Substitutions in a minibinder against a YdhG-like domain-containing protein

The target is a YdhG-like domain-containing protein.

Target sequence: MSSTFLTVDEYIDSLSGKAKANATIVRKIIKESAPDAEEGIFYNMPGYKLNGPLVYFASYEKHIGFYPTPSGIETFKRELAIYKSAKGSVQFPLSKPMPLKLISKIVKFRVKDNLRLRVSPS

Starting binder sequence: GYWSEKELKIYEAAEELYQKLLKDPEMKKAFAKKLGLKDGKMTEEELQEAMPDILFDMVEALKQ

Predicted starting complex, target first:
């Protein structure tokens, strides 16, 4: 059974080399782009909440998995077209530089999307 | 958009589902089959990797 993490610091400390470097900078960009988000561990991976789930990421053998939800994927699908993706997720290969500007854009969009006023069904 | 109270309940349920699947091999095997995984086999890493998209699918199903 793999290690269970209680904090993102613990998660990143468990990594080494390129994986650790990439996870560290992705974390930094997310925190800078969403300074009011609550950072934590969800599904044993780093995640961020701001009025609900915001984004998640995880380091895998050959890629970073990034989960900006379906609205994030759909809104940025042209810029994400070069990456392997699913409805709510995208893979950033460790063999390529992390697209830090794109990640920042997506996270800032997700902040606005989560905080957008909705008509309450009260 | 803005996460409704019902959607936030689904988020909590997905966390609970993840914990149950880690502890119950028979439930994990059945769940893997529903996801279309061959032989009903799913590693803990594969389960972890799938969980955020599972949450998103559950929220989408709520909208139907």
């Amino acid at each position: 059974m793999s290690s269970t993490f209680l904090t993102v610091d613990e998660y990143i400390d468990s990594l080494s080399g390129k994986a650790k470097a990439n996870a560290t900078i992705v974390r930094k960009i997310i925190k800078e782009s969403a300074p009011d988000a609550e950072e934590g561990i969800f599904y044993n991976m780093p995640g961020y909440k701001l009025n609900g789930p915001l984004v998640y990421f995880a380091s895998y053998e050959k890629h970073i998995g990034f989960y900006p939800t379906p609205s994030g994927i759909e809104t940025f699908k042209r810029e994400l077209a070069i990456y392997k993706s699913a409805k709510g997720s995208v893979q950033f290969p460790l063999s390529k530089p992390m697209p830090l500007k794109l990640i920042s854009k997506i996270v800032k969009f997700r902040v606005k999307d989560n905080l957008r006023l909705r008509v309450s069904p009260s | 958009g803005y996460w409704s109270e019902k959607e936030l309940k689904i988020y909590e349920a997905a966390e609970e589902l993840y914990q149950k699947l880690l502890k119950d091999p028979e439930m994990k095997k059945a769940f893997a089959k529903k996801l279309g995984l061959k032989d009903g086999k799913m590693t803990e890493e594969e389960l972890q990797e799938a969980m955020p998209d599972i949450l998103f699918d559950m929220v989408e199903a709520l909208k139907q």

Nothing here comes from an assay: the structures and all effects on binding are a model's predictions.

1. Changing binder alanine 14 to asparagine leaves the ranking about the same. Ala14, in helix 1, rests against target Tyr43, and Asn14 keeps that contact while adding a hydrogen bond to it. The extra bond brings no evident advantage, and the starting binder remains the parent sequence, the best so far and the basis for the next design.

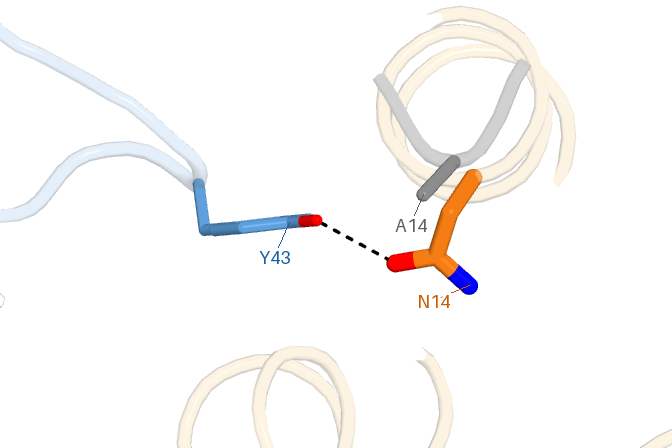
Alanine 14 to asparagine beside target Tyr43, with the old side chain in gray, the new one in orange and the target in blue. The close-ups each come from a single predicted structure, whose polar contacts are dashed; a bond that most other predictions lack is treated as absent in the text.

2. With tyrosine 2 to glutamine, the design ranks about level with the parent sequence and is not kept. At the start of helix 1, the ring's packing against target Asn51 and Arg118 is lost. The backbone hydrogen bond to target Arg118 survives, and a new one to the backbone of target Arg116 may compensate.

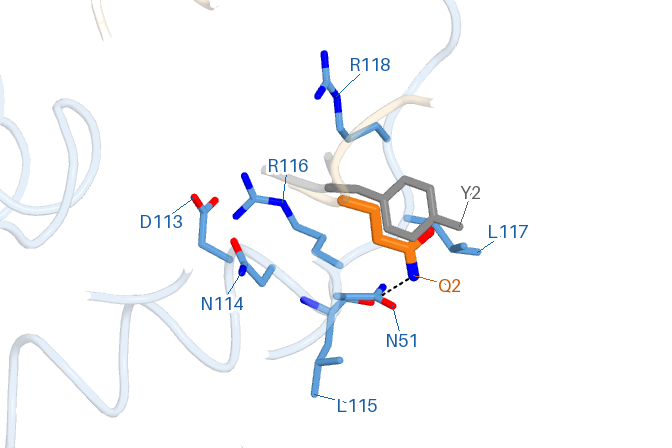
Tyrosine 2 to glutamine, with target Asn51 and Asp113 through Arg118.

3. The substitution of tyrosine 18 to leucine ranks lower. From helix 1, Tyr18 lies against target Tyr43 and Asn44 and hydrogen-bonds to the backbone of the former. Leucine is shorter, has no hydroxyl and makes no lasting contact, which suggests that the site rewards tyrosine's reach and polar tip.

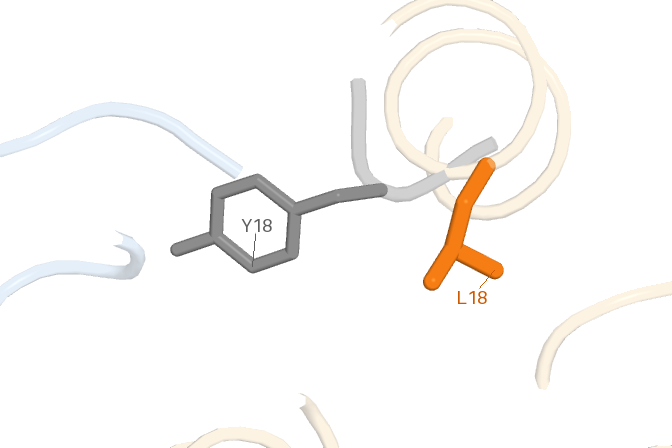
Tyrosine 18 to leucine, with the old binder overlaid on the new pose and no target residue near enough to draw.

4. Glutamate 7 to arginine, leucine 8 to tryptophan and tyrosine 18 to tryptophan, all in helix 1, together rank lower. The binder shifts, and Trp8 covers target Asn51, Gly52 and Pro53, a patch that Leu8 only grazes. However, position 7 loses its salt bridge to target Arg118, and Trp18 touches target Tyr43 without bonding to its backbone. That lost bond echoes design 3, although no single substitution can be blamed.

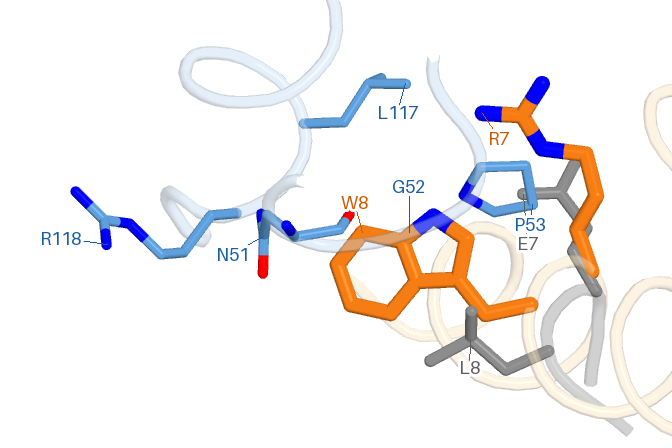
Leucine 8 to tryptophan and glutamate 7 to arginine, with target Asn51, Gly52, Pro53, Leu117 and Arg118.

5. Pairing glutamate 15 to aspartate with glutamate 49 to histidine lowers the ranking. The shorter Asp15 in helix 1 hardly reaches target Tyr43, against which Glu15 packs. In helix 3, His49 stays on target Tyr60 but lacks glutamate's hydrogen bond to target His63. Binder Gln48 also loses its bonds to the backbone of target Tyr43 and Asn44, so several losses may contribute.

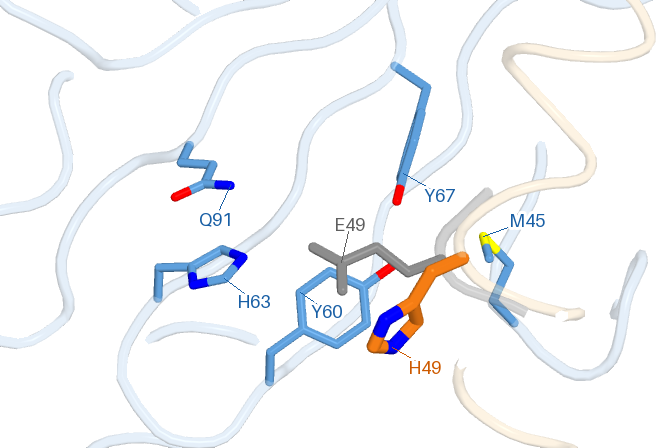
Glutamate 49 to histidine among target Met45, Tyr60, His63, Tyr67 and Gln91.

6. Glutamate 45 to methionine makes no real difference to the ranking and is not adopted. Either side chain leans from helix 3 onto target Tyr60, so this contact seems not to need a charge.

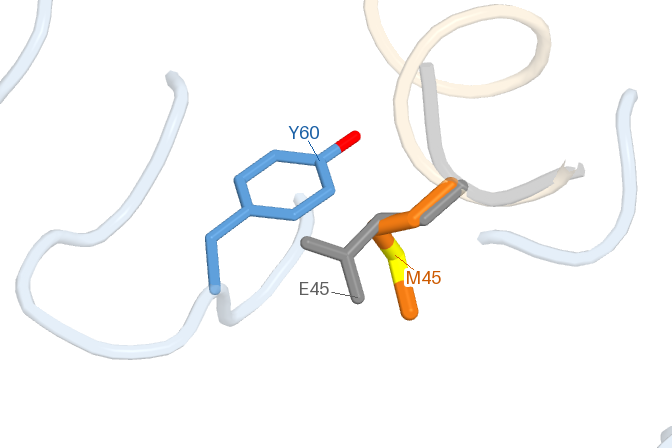
Glutamate 45 to methionine next to target Tyr60.

7. A design combining glutamate 7 to tryptophan and glutamate 15 to tyrosine ranks lower. In the parent sequence, Glu7 pairs with target Arg118 and Glu15 lies on target Tyr43. The model cannot place the new binder reliably, so poor accommodation of the two large rings is only a possible explanation.

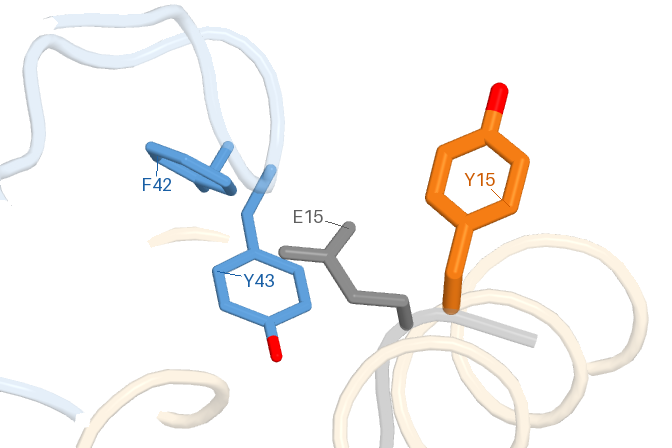
Glutamate 15 to tyrosine, with target Phe42 and Tyr43.

8. Serine 4 to methionine with glutamate 49 to lysine ranks higher and becomes the parent sequence. Ser4 in helix 1 only brushes target Arg118, and Met4 has no stable partner. Binder Lys49 stays against target Tyr60 but gives up the hydrogen bonds to target His63 and Tyr67. The binder resettles, with its Glu7 bonding to the backbone of target Gly52, its Gln48 bonding to target Tyr60 and its Leu55 meeting target Pro53. This new seating may explain the gain, but the design does not separate the two substitutions.

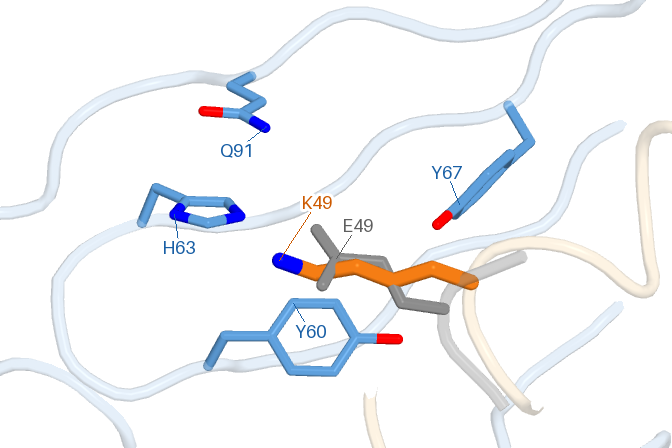
Glutamate 49 to lysine, with target Tyr60, His63, Tyr67 and Gln91.

9. Changing glutamine 48 to tyrosine sends the ranking far lower. Gln48 in helix 3 hydrogen-bonds to target Tyr60 and to the backbone of target Tyr43 and Asn44, while resting on target Met45. No dependable arrangement emerges for the variant. An amide can donate and accept several hydrogen bonds in a small space, which a bulky phenol probably cannot reproduce.

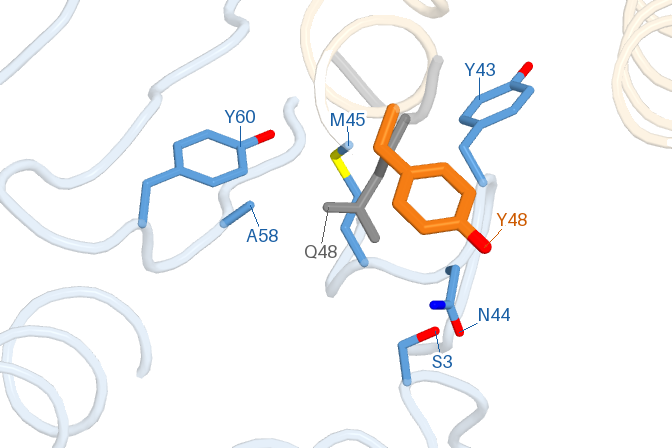
Glutamine 48 to tyrosine near target Tyr43, Asn44, Met45 and Tyr60.

10. Glutamate 45 to asparagine plus lysine 49 to arginine ranks below the parent sequence. Asn45 loses the contact with target Tyr60, while Arg49 keeps its own and adds a backbone hydrogen bond to target Tyr67. Binder Glu7 and Val59 also let go of target Gly52 and Pro53, respectively. Either substitution could be responsible.

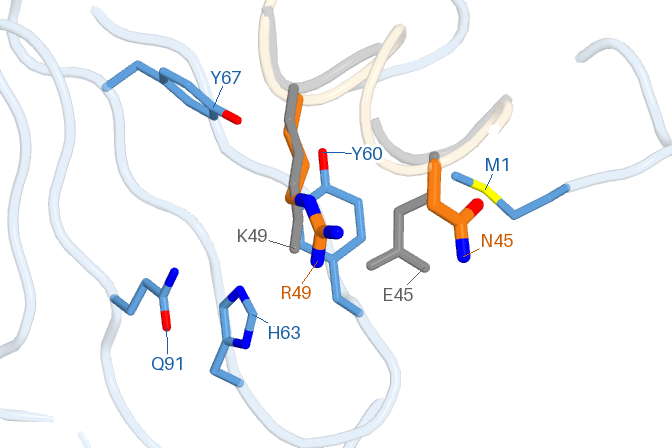
Lysine 49 to arginine and glutamate 45 to asparagine, with target Tyr60, His63, Tyr67 and Gln91.

11. Reverting lysine 49 to glutamate ranks lower. Since binder Met4 stays, this isolates a benefit of lysine. Glu49 actually adds hydrogen bonds, to target Tyr60, His63, Tyr67 and Gln91, but binder Glu7 and Val59 again lose their contacts with target Gly52 and Pro53. The seating of the whole binder may matter more than local bonding.

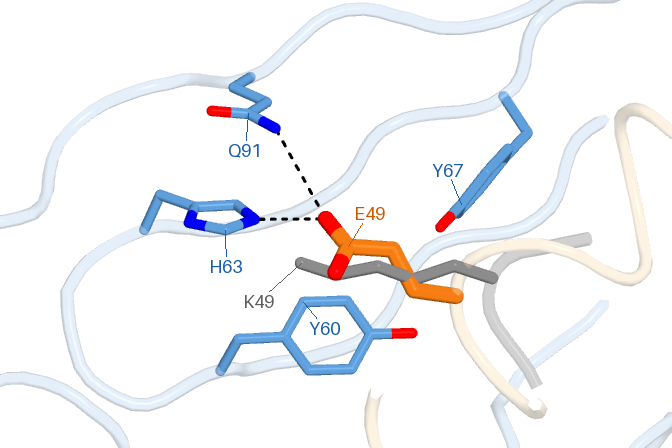
Lysine 49 to glutamate beside target Tyr60, His63, Tyr67 and Gln91.

12. With lysine 49 to phenylalanine, the design ranks lower. The ring packs against target Tyr67 as well as Tyr60, but binder Gln48 loses its bond to the latter. Like glutamate, histidine and arginine here, phenylalanine makes a backbone hydrogen bond to target Tyr67. Lysine does not, so that bond may mark a less favorable seating.

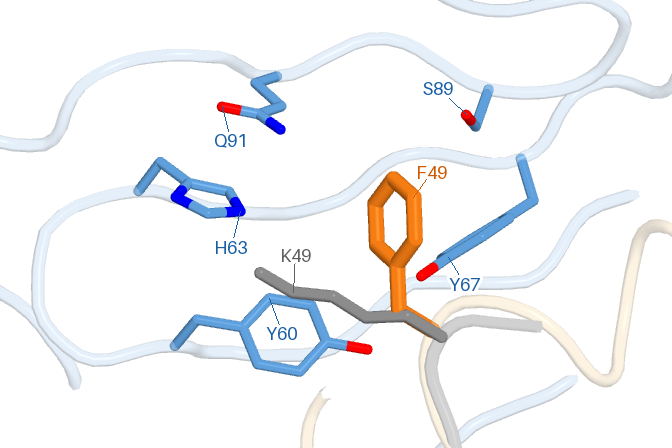
Lysine 49 to phenylalanine among target Tyr60, His63, Tyr67, Ser89 and Gln91.

13. Methionine 51 to leucine ranks far lower. Met51 reaches from helix 3 to target Tyr43, and with leucine the binder's placement becomes uncertain. Both residues are hydrophobic, so shape is the likely issue: a flexible, unbranched chain may fit where a branched one cannot.

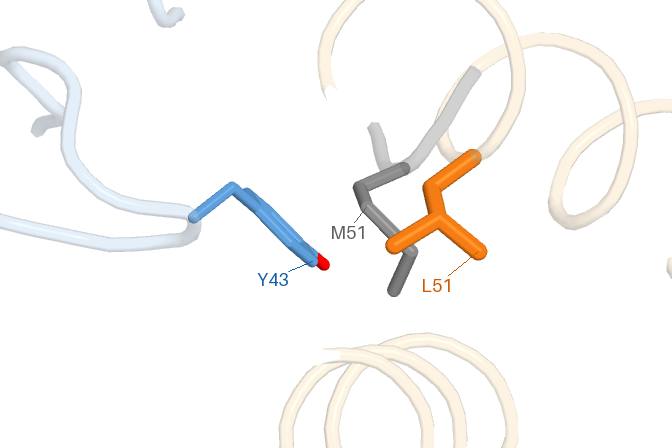
Methionine 51 to leucine beside target Tyr43.

14. Together, glutamate 15 to proline, leucine 55 to tyrosine and phenylalanine 56 to tyrosine rank far below the parent sequence. Before the change, Glu15 bonds to the backbone of target Tyr43. In helix 3, Leu55 and Phe56 cover target Pro53 and Tyr56, with Phe56 extending to target Tyr67, Thr69 and Pro70. The variant yields no trustworthy complex. Proline could disrupt helix 1, and the tyrosines could crowd a largely nonpolar patch, but these effects cannot be separated.

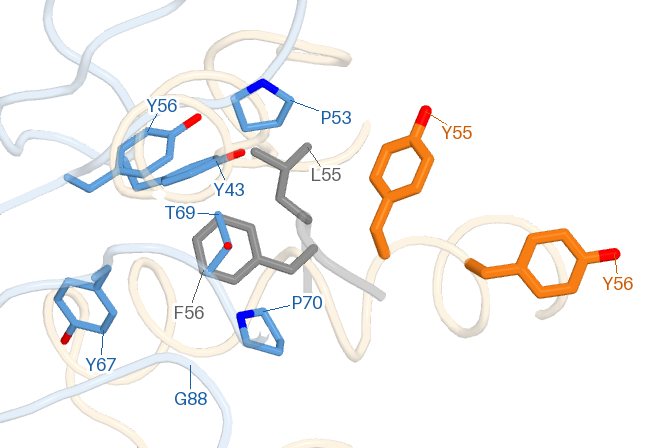
Phenylalanine 56 to tyrosine and leucine 55 to tyrosine, overlaid on the parent's pose, with target Tyr43, Pro53, Tyr56, Tyr67 and Pro70.

15. Changing proline 52 to leucine ranks higher, and the substitution is carried forward. Pro52 in helix 3 contacts target Met45, Tyr56 and Tyr67; leucine keeps these and also reaches target Tyr43. It plausibly fills this hydrophobic site more fully, and it restores a backbone NH that should suit the helix. The gain comes despite losses elsewhere, including the bond from binder Gln48 to the backbone of target Asn44.

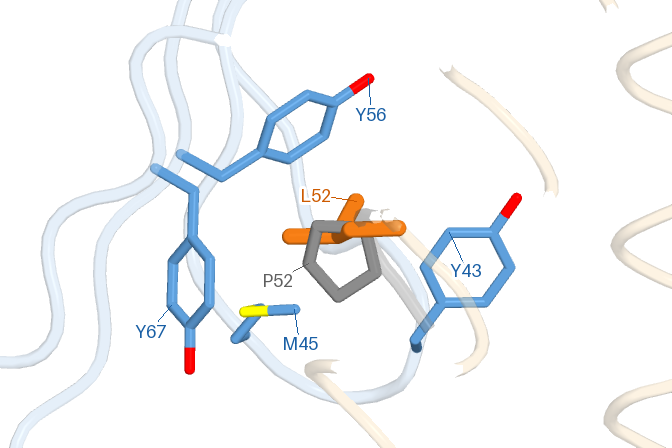
Proline 52 to leucine among target Tyr43, Met45, Tyr56 and Tyr67.

16. Tyrosine 11 to methionine ranks about equal to the parent sequence, which stays as it is. From helix 1, Met11 preserves the packing against target Lys49 and Pro53 and adds target Phe42. An aromatic ring appears dispensable here.

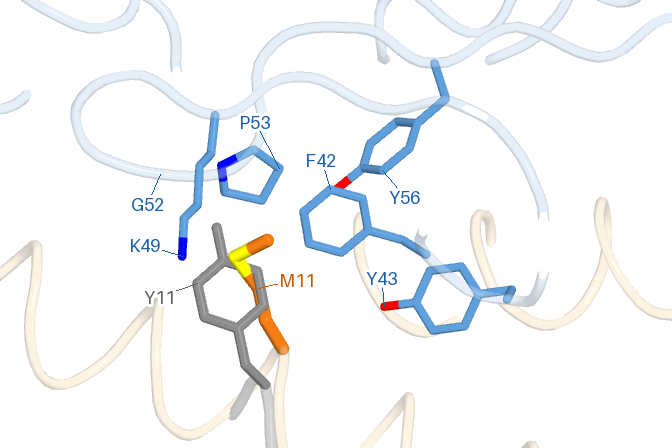
Tyrosine 11 to methionine near target Phe42, Lys49 and Pro53.

17. Combining glycine 1 to serine, tyrosine 11 to methionine and leucine 37 to phenylalanine ranks higher, and all three enter the parent sequence. Met11 again adds target Phe42, and binder Glu15 and Leu55 gain contacts with target Tyr43. The terminal Ser1 only skims target Ser120, where Gly1 has no regular partner, and loop residue 37 has none before or after. Met11 alone changes little in design 16, so the gain seems to need at least one of the other substitutions, whose own contacts do not explain it.

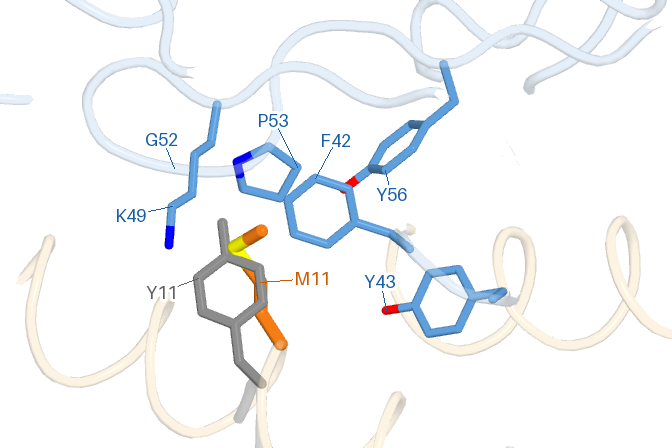
Tyrosine 11 to methionine, with target Phe42, Tyr43, Lys49 and Pro53.

18. Glutamate 7 to valine moves the ranking higher and is retained. It trades a salt bridge with target Arg118 for a glancing contact with target Gly52 and Pro53. The contacts alone do not account for the gain. A small nonpolar residue may sit more easily by this target loop than glutamate, or than the large arginine and tryptophan tried in combinations.

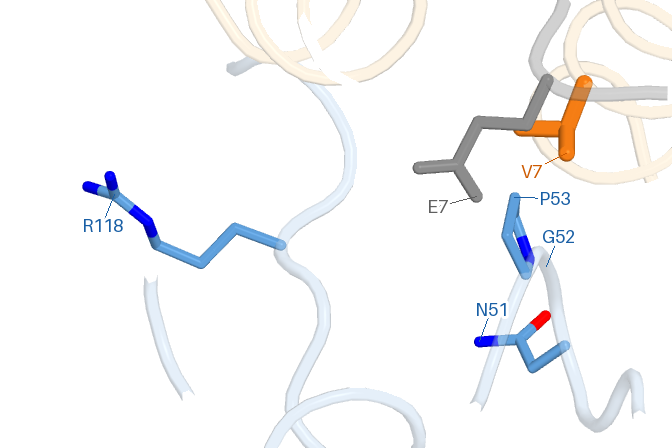
Glutamate 7 to valine, with target Asn51, Gly52, Pro53 and Arg118.

19. On this parent sequence, tyrosine 18 to leucine ranks lower. Unlike in design 3, Leu18 reaches target Tyr43, but it still lacks the bond to that residue's backbone and the contact with target Asn44. Binder Met51 also comes away from target Tyr43. A decline in both backgrounds supports a specific role for tyrosine's ring and hydroxyl.

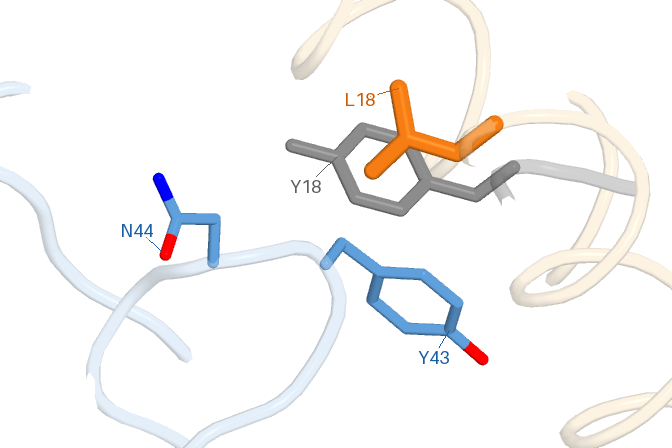
Tyrosine 18 to leucine beside target Tyr43 and Asn44.

Design 18 is the best overall, ranking far higher than the start, with a confidently predicted interface. It carries glycine 1 to serine, serine 4 to methionine, glutamate 7 to valine, tyrosine 11 to methionine, leucine 37 to phenylalanine, glutamate 49 to lysine and proline 52 to leucine.

Final binder sequence: SYWMEKVLKIMEAAEELYQKLLKDPEMKKAFAKKLGFKDGKMTEEELQKAMLDILFDMVEALKQ

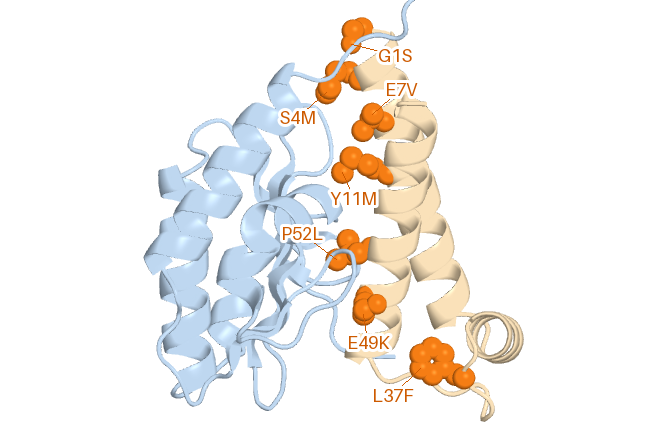
The final complex, with the target in pale blue, the binder in pale orange and the side chains that differ from the start as orange spheres.

The predictions favor a binder that surrounds target Tyr43 with helices 1 and 3 and hydrogen-bonds to its backbone through binder Glu15, Tyr18 and Gln48. Alongside these bonds, they favor hydrophobic side chains of the appropriate shape: a flexible methionine at binder position 51, and leucine at 52 against target Tyr43, Met45, Tyr56 and Tyr67. Binder Leu55 and Phe56 extend this surface toward target Pro53 and Pro70, although neither is tested alone. Lysine is preferred at binder position 49 and a small valine at 7, while positions 2, 11, 14 and 45 tolerate the single substitutions tried.

The predictions argue against removing the binder's tyrosine at 18, putting a bulky ring at 48 or introducing a branch at 51. They also caution against choosing residues just for their polar contacts, since glutamate makes more of them at binder positions 7 and 49 and still ranks lower at both.